Shaping a nanobody against the RelE toxin

The surface covered by this nanobody lay on RelE, the mRNA-degrading toxin of Methylomagnum ishizawai. It spanned a helix near the C terminus, rich in exposed hydrophobic side chains, and the neighbouring strands and loop. Every structure and binding outcome below was predicted, and nothing was measured.

Target sequence: MVTISPQAAIAIRSLLPQDRNRIEYQTHLLARFPDDEYILRHVQRLTGEKSTYLLRATPELRILFRYEQGETEVLDVVAHRRLEKMFYSVY

Starting nanobody: QVQLQESGGGLVQAGGSLRLSCAASGSISTINSYGWYRQAPGKQRELVAHSFMKTSLTYADSVKGRFTISRDNAKNTVYLQMNSLKPEDTAVYYCNAGSLTSDFRVIHYWGQGTQVTVSS

In silico complex, binder last:
Amino acid sequence: MVTISPQAAIAIRSLLPQDRNRIEYQTHLLARFPDDEYILRHVQRLTGEKSTYLLRATPELRILFRYEQGETEVLDVVAHRRLEKMFYSVY
Amino acid sequence: QVQLQESGGGLVQAGGSLRLSCAASGSISTINSYGWYRQAPGKQRELVAHSFMKTSLTYADSVKGRFTISRDNAKNTVYLQMNSLKPEDTAVYYCNAGSLTSDFRVIHYWGQGTQVTVSS
Repeated sequence: MVTISPQAAIAIRSLLPQDRNRIEYQTHLLARFPDDEYILRHVQRLTGEKSTYLLRATPELRILFRYEQGETEVLDVVAHRRLEKMFYSVY
Repeated sequence: QVQLQESGGGLVQAGGSLRLSCAASGSISTINSYGWYRQAPGKQRELVAHSFMKTSLTYADSVKGRFTISRDNAKNTVYLQMNSLKPEDTAVYYCNAGSLTSDFRVIHYWGQGTQVTVSS
């Protein structure tokens, strides 16, 4: 089962229509996590105690989600460039 | 805990080449990015090259076309190939690794640095 957090819903509504459609499609694919080979090739687990992952949904967009006990929660949708800036903004 | 160790620095004449290496060890499975930074005496540290999630490469304008960042996953090692070196490239070069946490913060790890000196 896939649920959408309030934060993720806000982010999705702010997307251009074509990006929104792609994100919604990718959210459907998350219902098959961890069994879908395509999804597995495009996720990266984050550091920390919670089972939290980033999915490369499009070249420009990443989906942040948590998976526990067969339940998937979409936490946020973020731009790839925004994440990248975090990595080389060292202070 | 991640440890980074740079090697490959040294003295080289202008026009020459060097390859820097950065060996990563420890909890490396969650590293999302690698980067090379440099700091010349009296100047602020600056980004030289950055690799984020293998799909995004960024280079400083001053090194584009001359420097290449790359990775050997089997050896957990990141490289900086530096060609057509100029005296202006003289600096201490630092390796950096970044890991994204589940609360949306980046943990940075730094190497000790390796000196590159380019003589005219």

Numbering runs sequentially along each chain and follows no antibody scheme. Initially, the binder's CDR1 lay against target Q44, T47 and F87, CDR2 mainly along the helix from H80 to Y88, and CDR3 across both strands and helix. Each variant was compared with the parent sequence, meaning the best design up to that point.

The first variant was L100W in CDR3, where leucine packed against target L46 and F87 and shared a backbone hydrogen bond with T47. With this mutation, the binder was predicted to bind more loosely. No reliable pose emerged, and the indole may have been too bulky for the space.

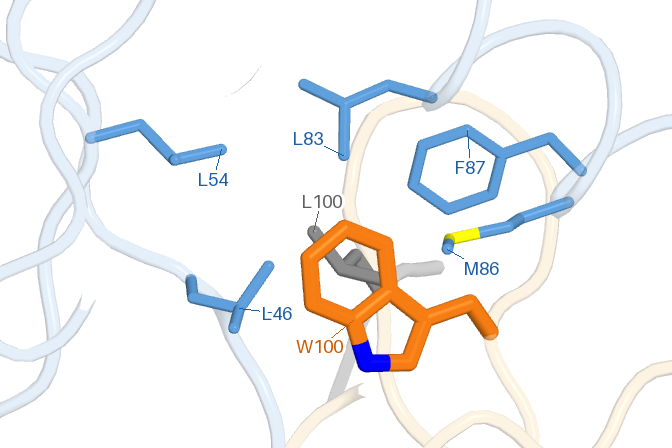
L100W beside target L46, L54, L83, M86 and F87, with the old side chain gray, the new one orange and target residues blue. Only one of the repeated predictions is pictured each time, with dashes for its possible hydrogen bonds; only those that persist from model to model count as bonds in the text.

In S29D/S33L/S56T, S29 had no stable contact, S33 lay against target F87, and S56 hydrogen-bonded to target H80. The variant was predicted to underperform the parent sequence. Its placement was uncertain, and no single mutation could be blamed.

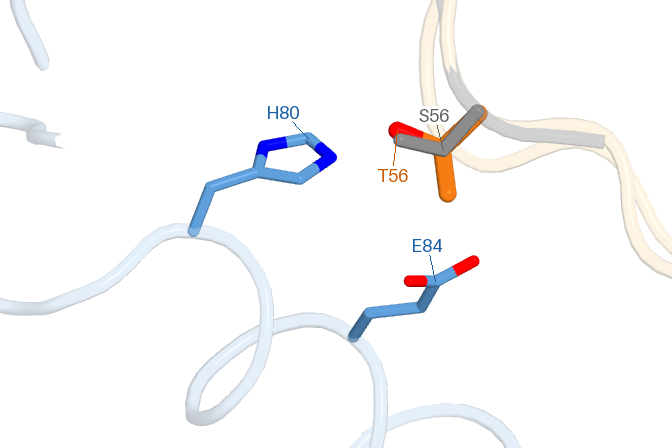
S56T overlaid on the parent's pose, near target H80 and E84.

F52L changed a CDR2 ring that rested on target H80, L83, E84 and F87. Predicted binding was stronger, and this became the parent sequence. Leucine kept all four partners, although binder T58 lost its hydrogen bond to target E84. A smaller hydrophobic group apparently sufficed, but the contacts did not explain the gain.

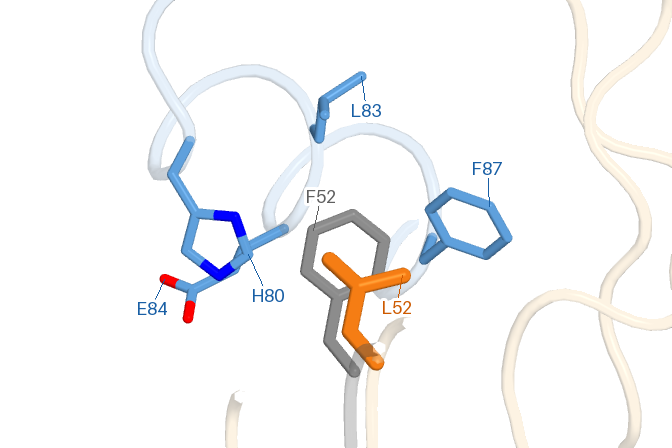
F52L among target H80, L83, E84 and F87.

S33L was then tested alone, replacing the serine against target F87. The modelled interface was far worse. The complex could not be placed with confidence, perhaps because leucine needed more room than that aromatic ring left.

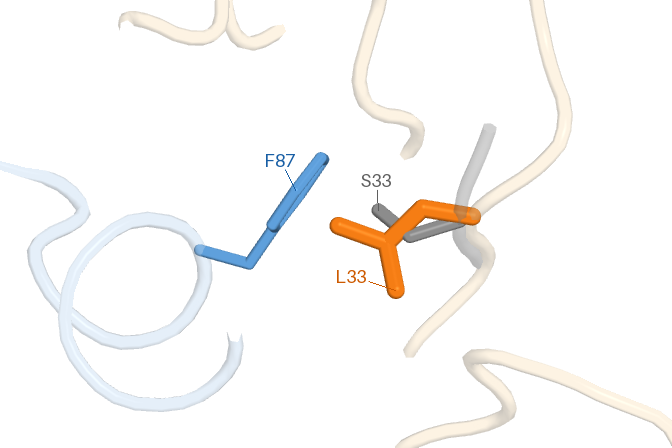
S33L overlaid on the parent's pose, beside target F87.

S102G removed a CDR3 side chain that touched target T52, at a residue whose backbone hydrogen-bonded to T47. The binder was now expected to hold the target much more loosely. No dependable pose was found; glycine's flexibility may have unsettled a loop that relied on that backbone pairing.

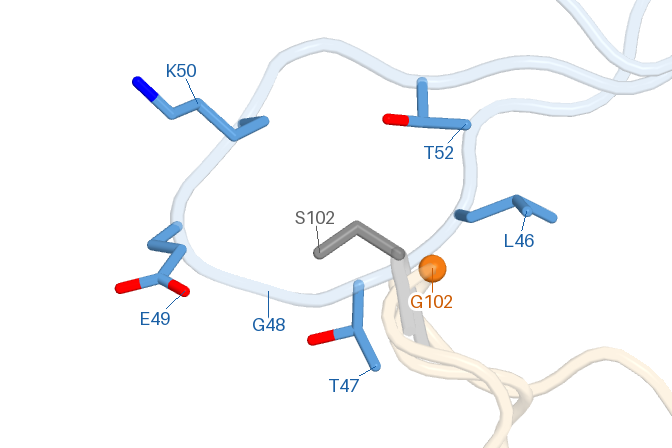
S102G overlaid on the parent's pose, near target L46 to K50 and T52.

N32L/S99T altered an asparagine lying on target F87 and a serine that only grazed T47 and F87. This variant fell far below the parent sequence in the prediction. Without a trustworthy pose, the two effects could not be separated.

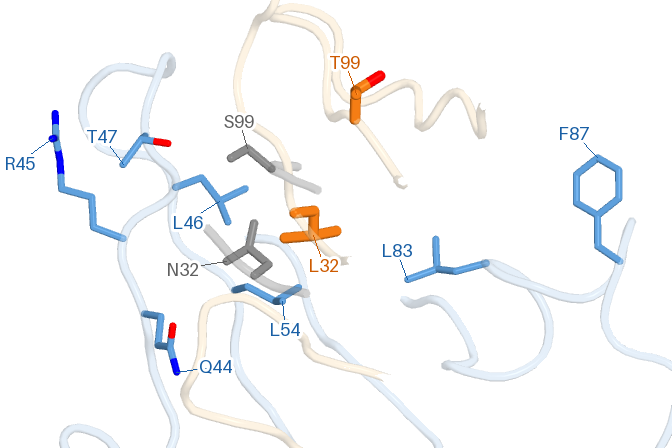
N32L/S99T with target Q44 to T47, L54, L83 and F87.

T30N replaced a CDR1 threonine packed against target T47. Computed binding was much weaker. The model settled on no clear arrangement, though losing threonine's methyl group and compact branched shape could have spoiled a close fit.

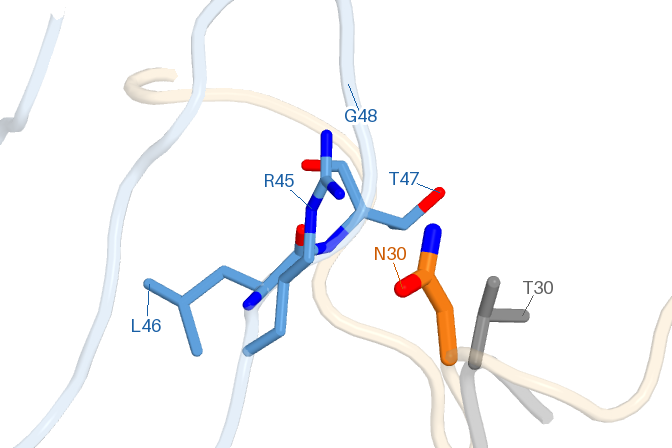
T30N overlaid on the parent's pose, beside target R45 to G48.

N32L/L52F/F104L touched all three CDRs. N32 had rested on target F87, L52 on H80, L83, E84 and F87, and F104 on L64, V78, R82, L83 and M86. The interface was predicted to bind better, and all three mutations were carried forward.

L32 reached Q44 as well as F87, F52 kept the same partners, and L104 made only light contact. Hydrogen bonds formed from binder S29 to target Q44 and from T58 to E84, while those from T58 to Y88 and from S102 to T47 disappeared, as did L100's packing on L54. Leucine may have suited the edge of F87, but N32L had also been part of a losing pair, so the credit belonged to the combination.

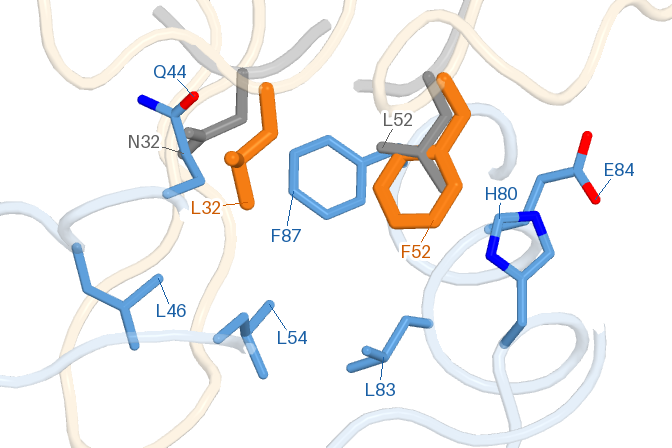
L52F and N32L with target Q44, L46, L54, H80, L83, E84 and F87.

S102G was tried on this new background, where serine touched target T52 but no longer paired with T47. The binder was predicted to bind more tightly, and the mutation was kept. Glycine just brushed target L46, T47, T52 and L64, while binder L104 settled onto L64 and T58 regained its bond to Y88. With no backbone pairing left to disturb, flexibility may have helped the loop settle. The same mutation had thus given opposite results in two parents.

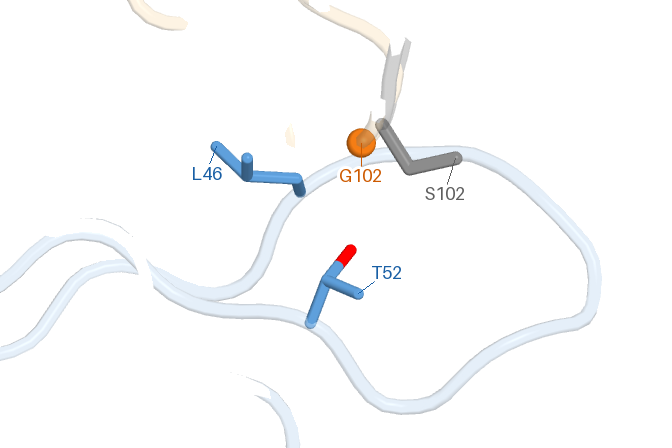
S102G near target L46 and T52.

F52W enlarged the ring lying on target H80, L83, E84 and F87. The variant was computed to perform far worse than the parent sequence. Tryptophan lost H80, binder S56 lost its bond to that histidine, and M53 left target R56 and R62. Although binder H108 gained a hydrogen bond to the F87 backbone, the larger ring seemed to have displaced CDR2.

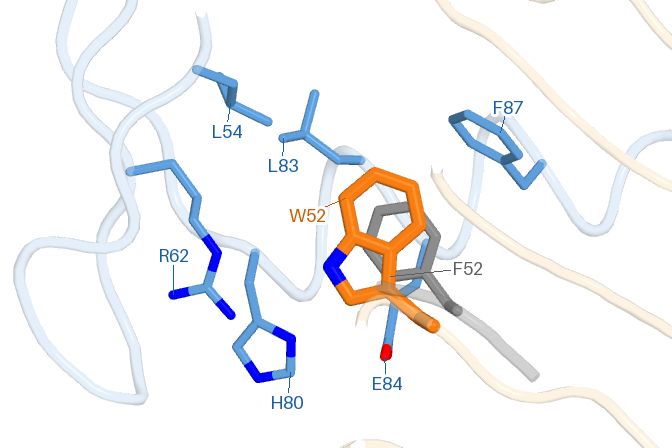
F52W with target L54, R62, H80, L83, E84 and F87.

M53E/K54G replaced a methionine lying on target L54, R56 and R62, and a lysine with no lasting contact. Predicted binding became stronger, and this was the new parent sequence. E53 packed against R56 and formed a salt bridge with R62, while G54 stayed clear of the target. Binder H50 gained contact with F87, though the S56 bond to H80 and the T58 bond to Y88 were lost. Adding a negative charge and removing a positive one plausibly suited the two arginines, but neither mutation was tested alone.

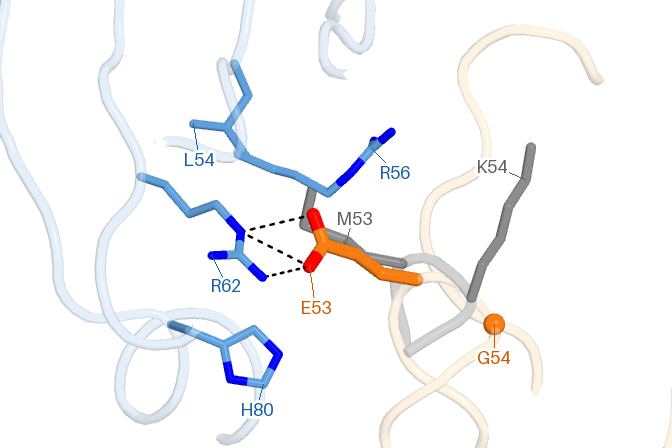
M53E/K54G near target L54, R56, R62 and H80.

In I31Q/F52L, isoleucine had only skimmed target Q44, and phenylalanine had its usual four helix partners. The interface was predicted to bind worse. L52 kept those partners and Q31 found none. Despite new hydrogen bonds to target H80 and T47, binder T30 left L46 and T47, and H50 left F87. Since F52L had helped earlier, either I31Q or the changed background might have been responsible.

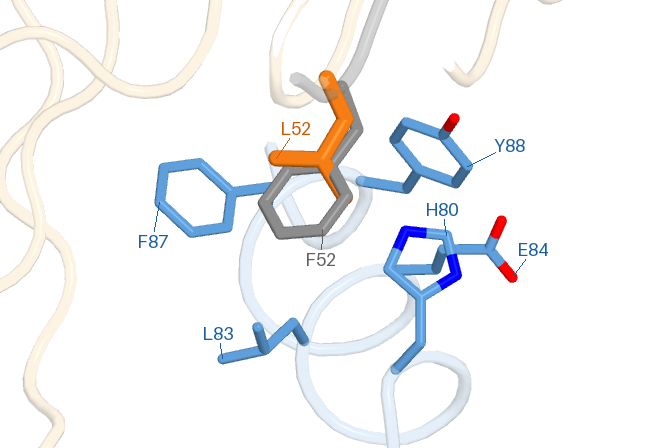
F52L with target H80, L83, E84, F87 and Y88.

T30Q/S33L changed the threonine on target L46 and T47 and the serine on F87. Together they gave looser modelled binding. Q30 traded packing for a hydrogen bond to T47, and L33 still touched F87, but binder H50 lost that ring. Binder E53 and S99 also gained hydrogen bonds, which apparently did not repay the lost packing.

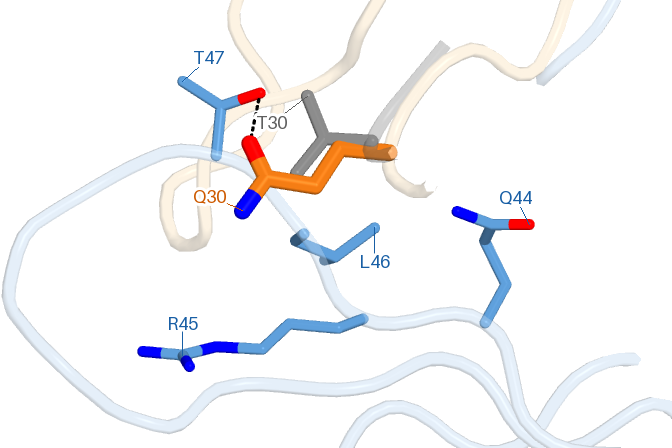
T30Q beside target Q44 to T47.

Before T30I/E53S/S56R, T30 lay on target L46 and T47, E53 met R56 and R62, and binder S56 hydrogen-bonded to E84. The variant was predicted to underperform the parent sequence by a wide margin. I30 retained only T47, and S53 lost both arginines. The new binder arginine formed a salt bridge with E84, but it may have been unwelcome so near the target's own positive patch.

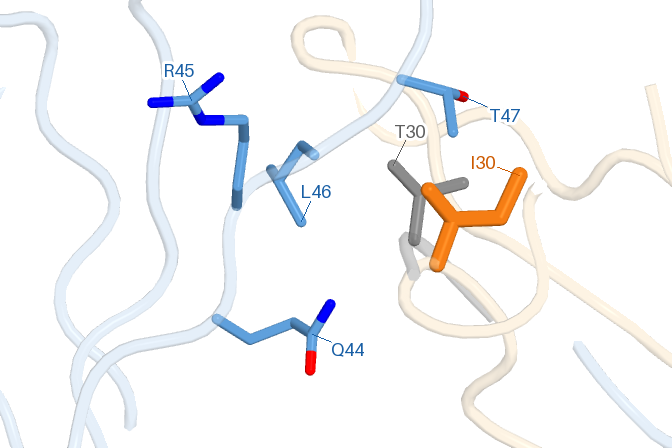
T30I beside target Q44 to T47.

L100F replaced the leucine that packed on target L46 and F87 and paired with the T47 backbone. Expected binding was much weaker. Phenylalanine kept these contacts and added L83 and M86, yet binder H50 lost F87 and S99 lost its packing on T47. As with tryptophan, the ring was probably too large, so touching more residues did not mean fitting better.

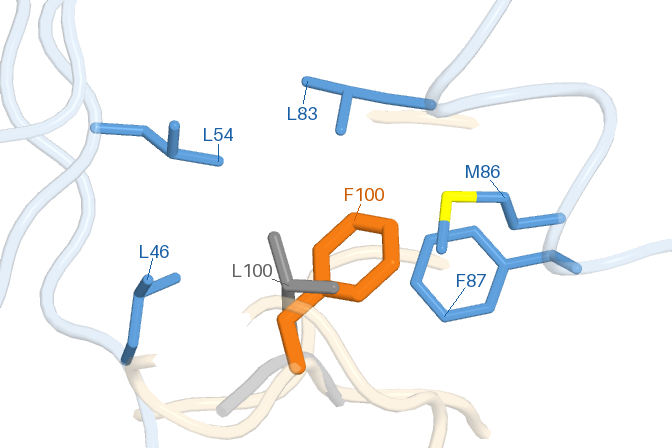
L100F among target L46, L54, L83, M86 and F87.

In L32N/E53M/S56T, L32 had packed on target Q44 and F87, E53 had engaged R56 and R62, and S56 had bonded to E84. The computed interface was far worse. N32 hydrogen-bonded to Q44 and stayed on F87, T56 bonded to H80, and M53 touched only target L54. Binder S29 lost Q44 and T30 lost L46. The missing salt bridge was a likely contributor, though it was not isolated.

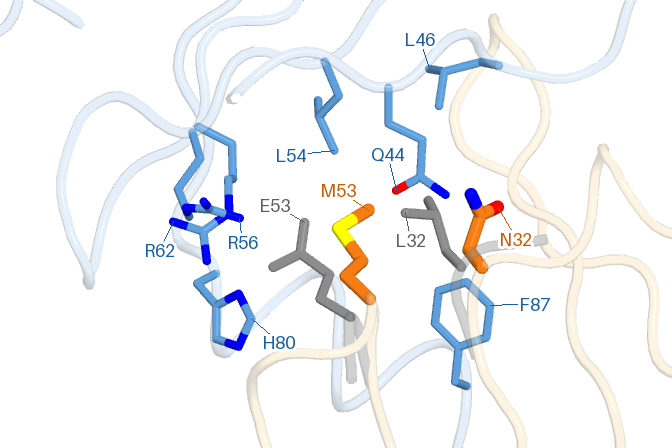
L32N and E53M with target Q44, L46, L54, R56, R62, H80 and F87.

F52G removed the side chain covering target H80, L83, E84 and F87. Without it, the binder was predicted to bind more loosely. Glycine made only faint contact with E84, and binder H50 lost F87. E53 gained hydrogen bonds to H80, but these seemingly could not replace hydrophobic cover on the helix.

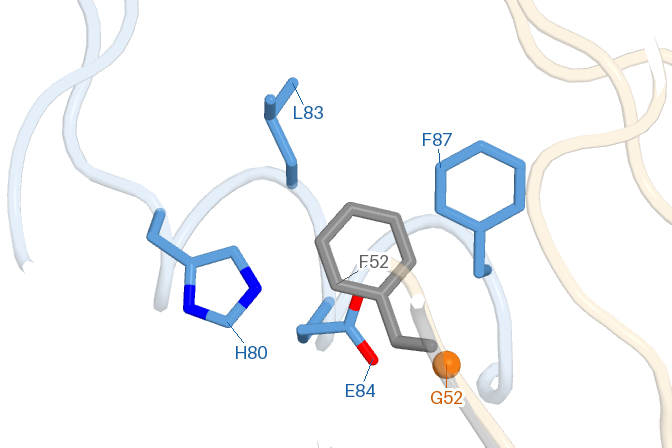
F52G with target H80, L83, E84 and F87.

The best design was therefore the M53E/K54G variant, carrying N32L/M53E/K54G/S102G/F104L relative to the start. It had a confidently modelled interface and was predicted to bind far better than the starting nanobody.

Final nanobody: QVQLQESGGGLVQAGGSLRLSCAASGSISTILSYGWYRQAPGKQRELVAHSFEGTSLTYADSVKGRFTISRDNAKNTVYLQMNSLKPEDTAVYYCNAGSLTGDLRVIHYWGQGTQVTVSS

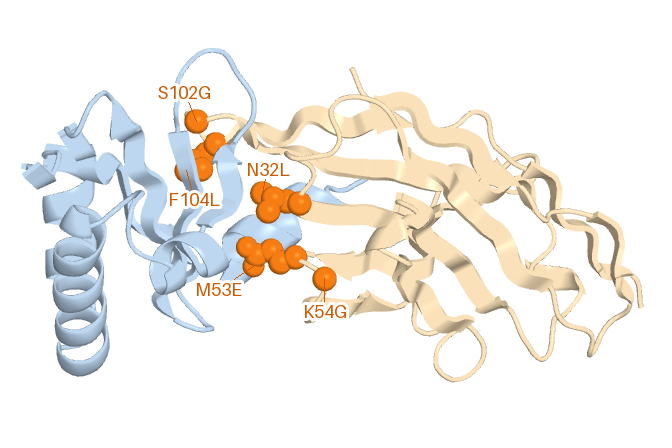
The final complex, with the target pale blue, the binder pale orange and side chains that differ from the start as orange spheres.

The predictions favored a close, largely hydrophobic fit around target F87, supplied by binder L32, S33, H50, F52, L100, V106 and H108. Position 52 preferred phenylalanine or leucine, depending on context, and position 100 preferred leucine to aromatic rings. Threonine suited position 30 beside target L46 and T47, and a small serine suited position 33. At the polar edge, the favored design placed E53, with G54 beside it, against target R56 and R62, and offered the hydroxyls of S56 and T58 to E84. Glycine at 102 was favored only alongside L32, F52 and L104. The changes to avoid, by these predictions, were extra bulk at 33 or 100, tryptophan or glycine at 52, replacing T30, and combinations that gave up the glutamate at 53.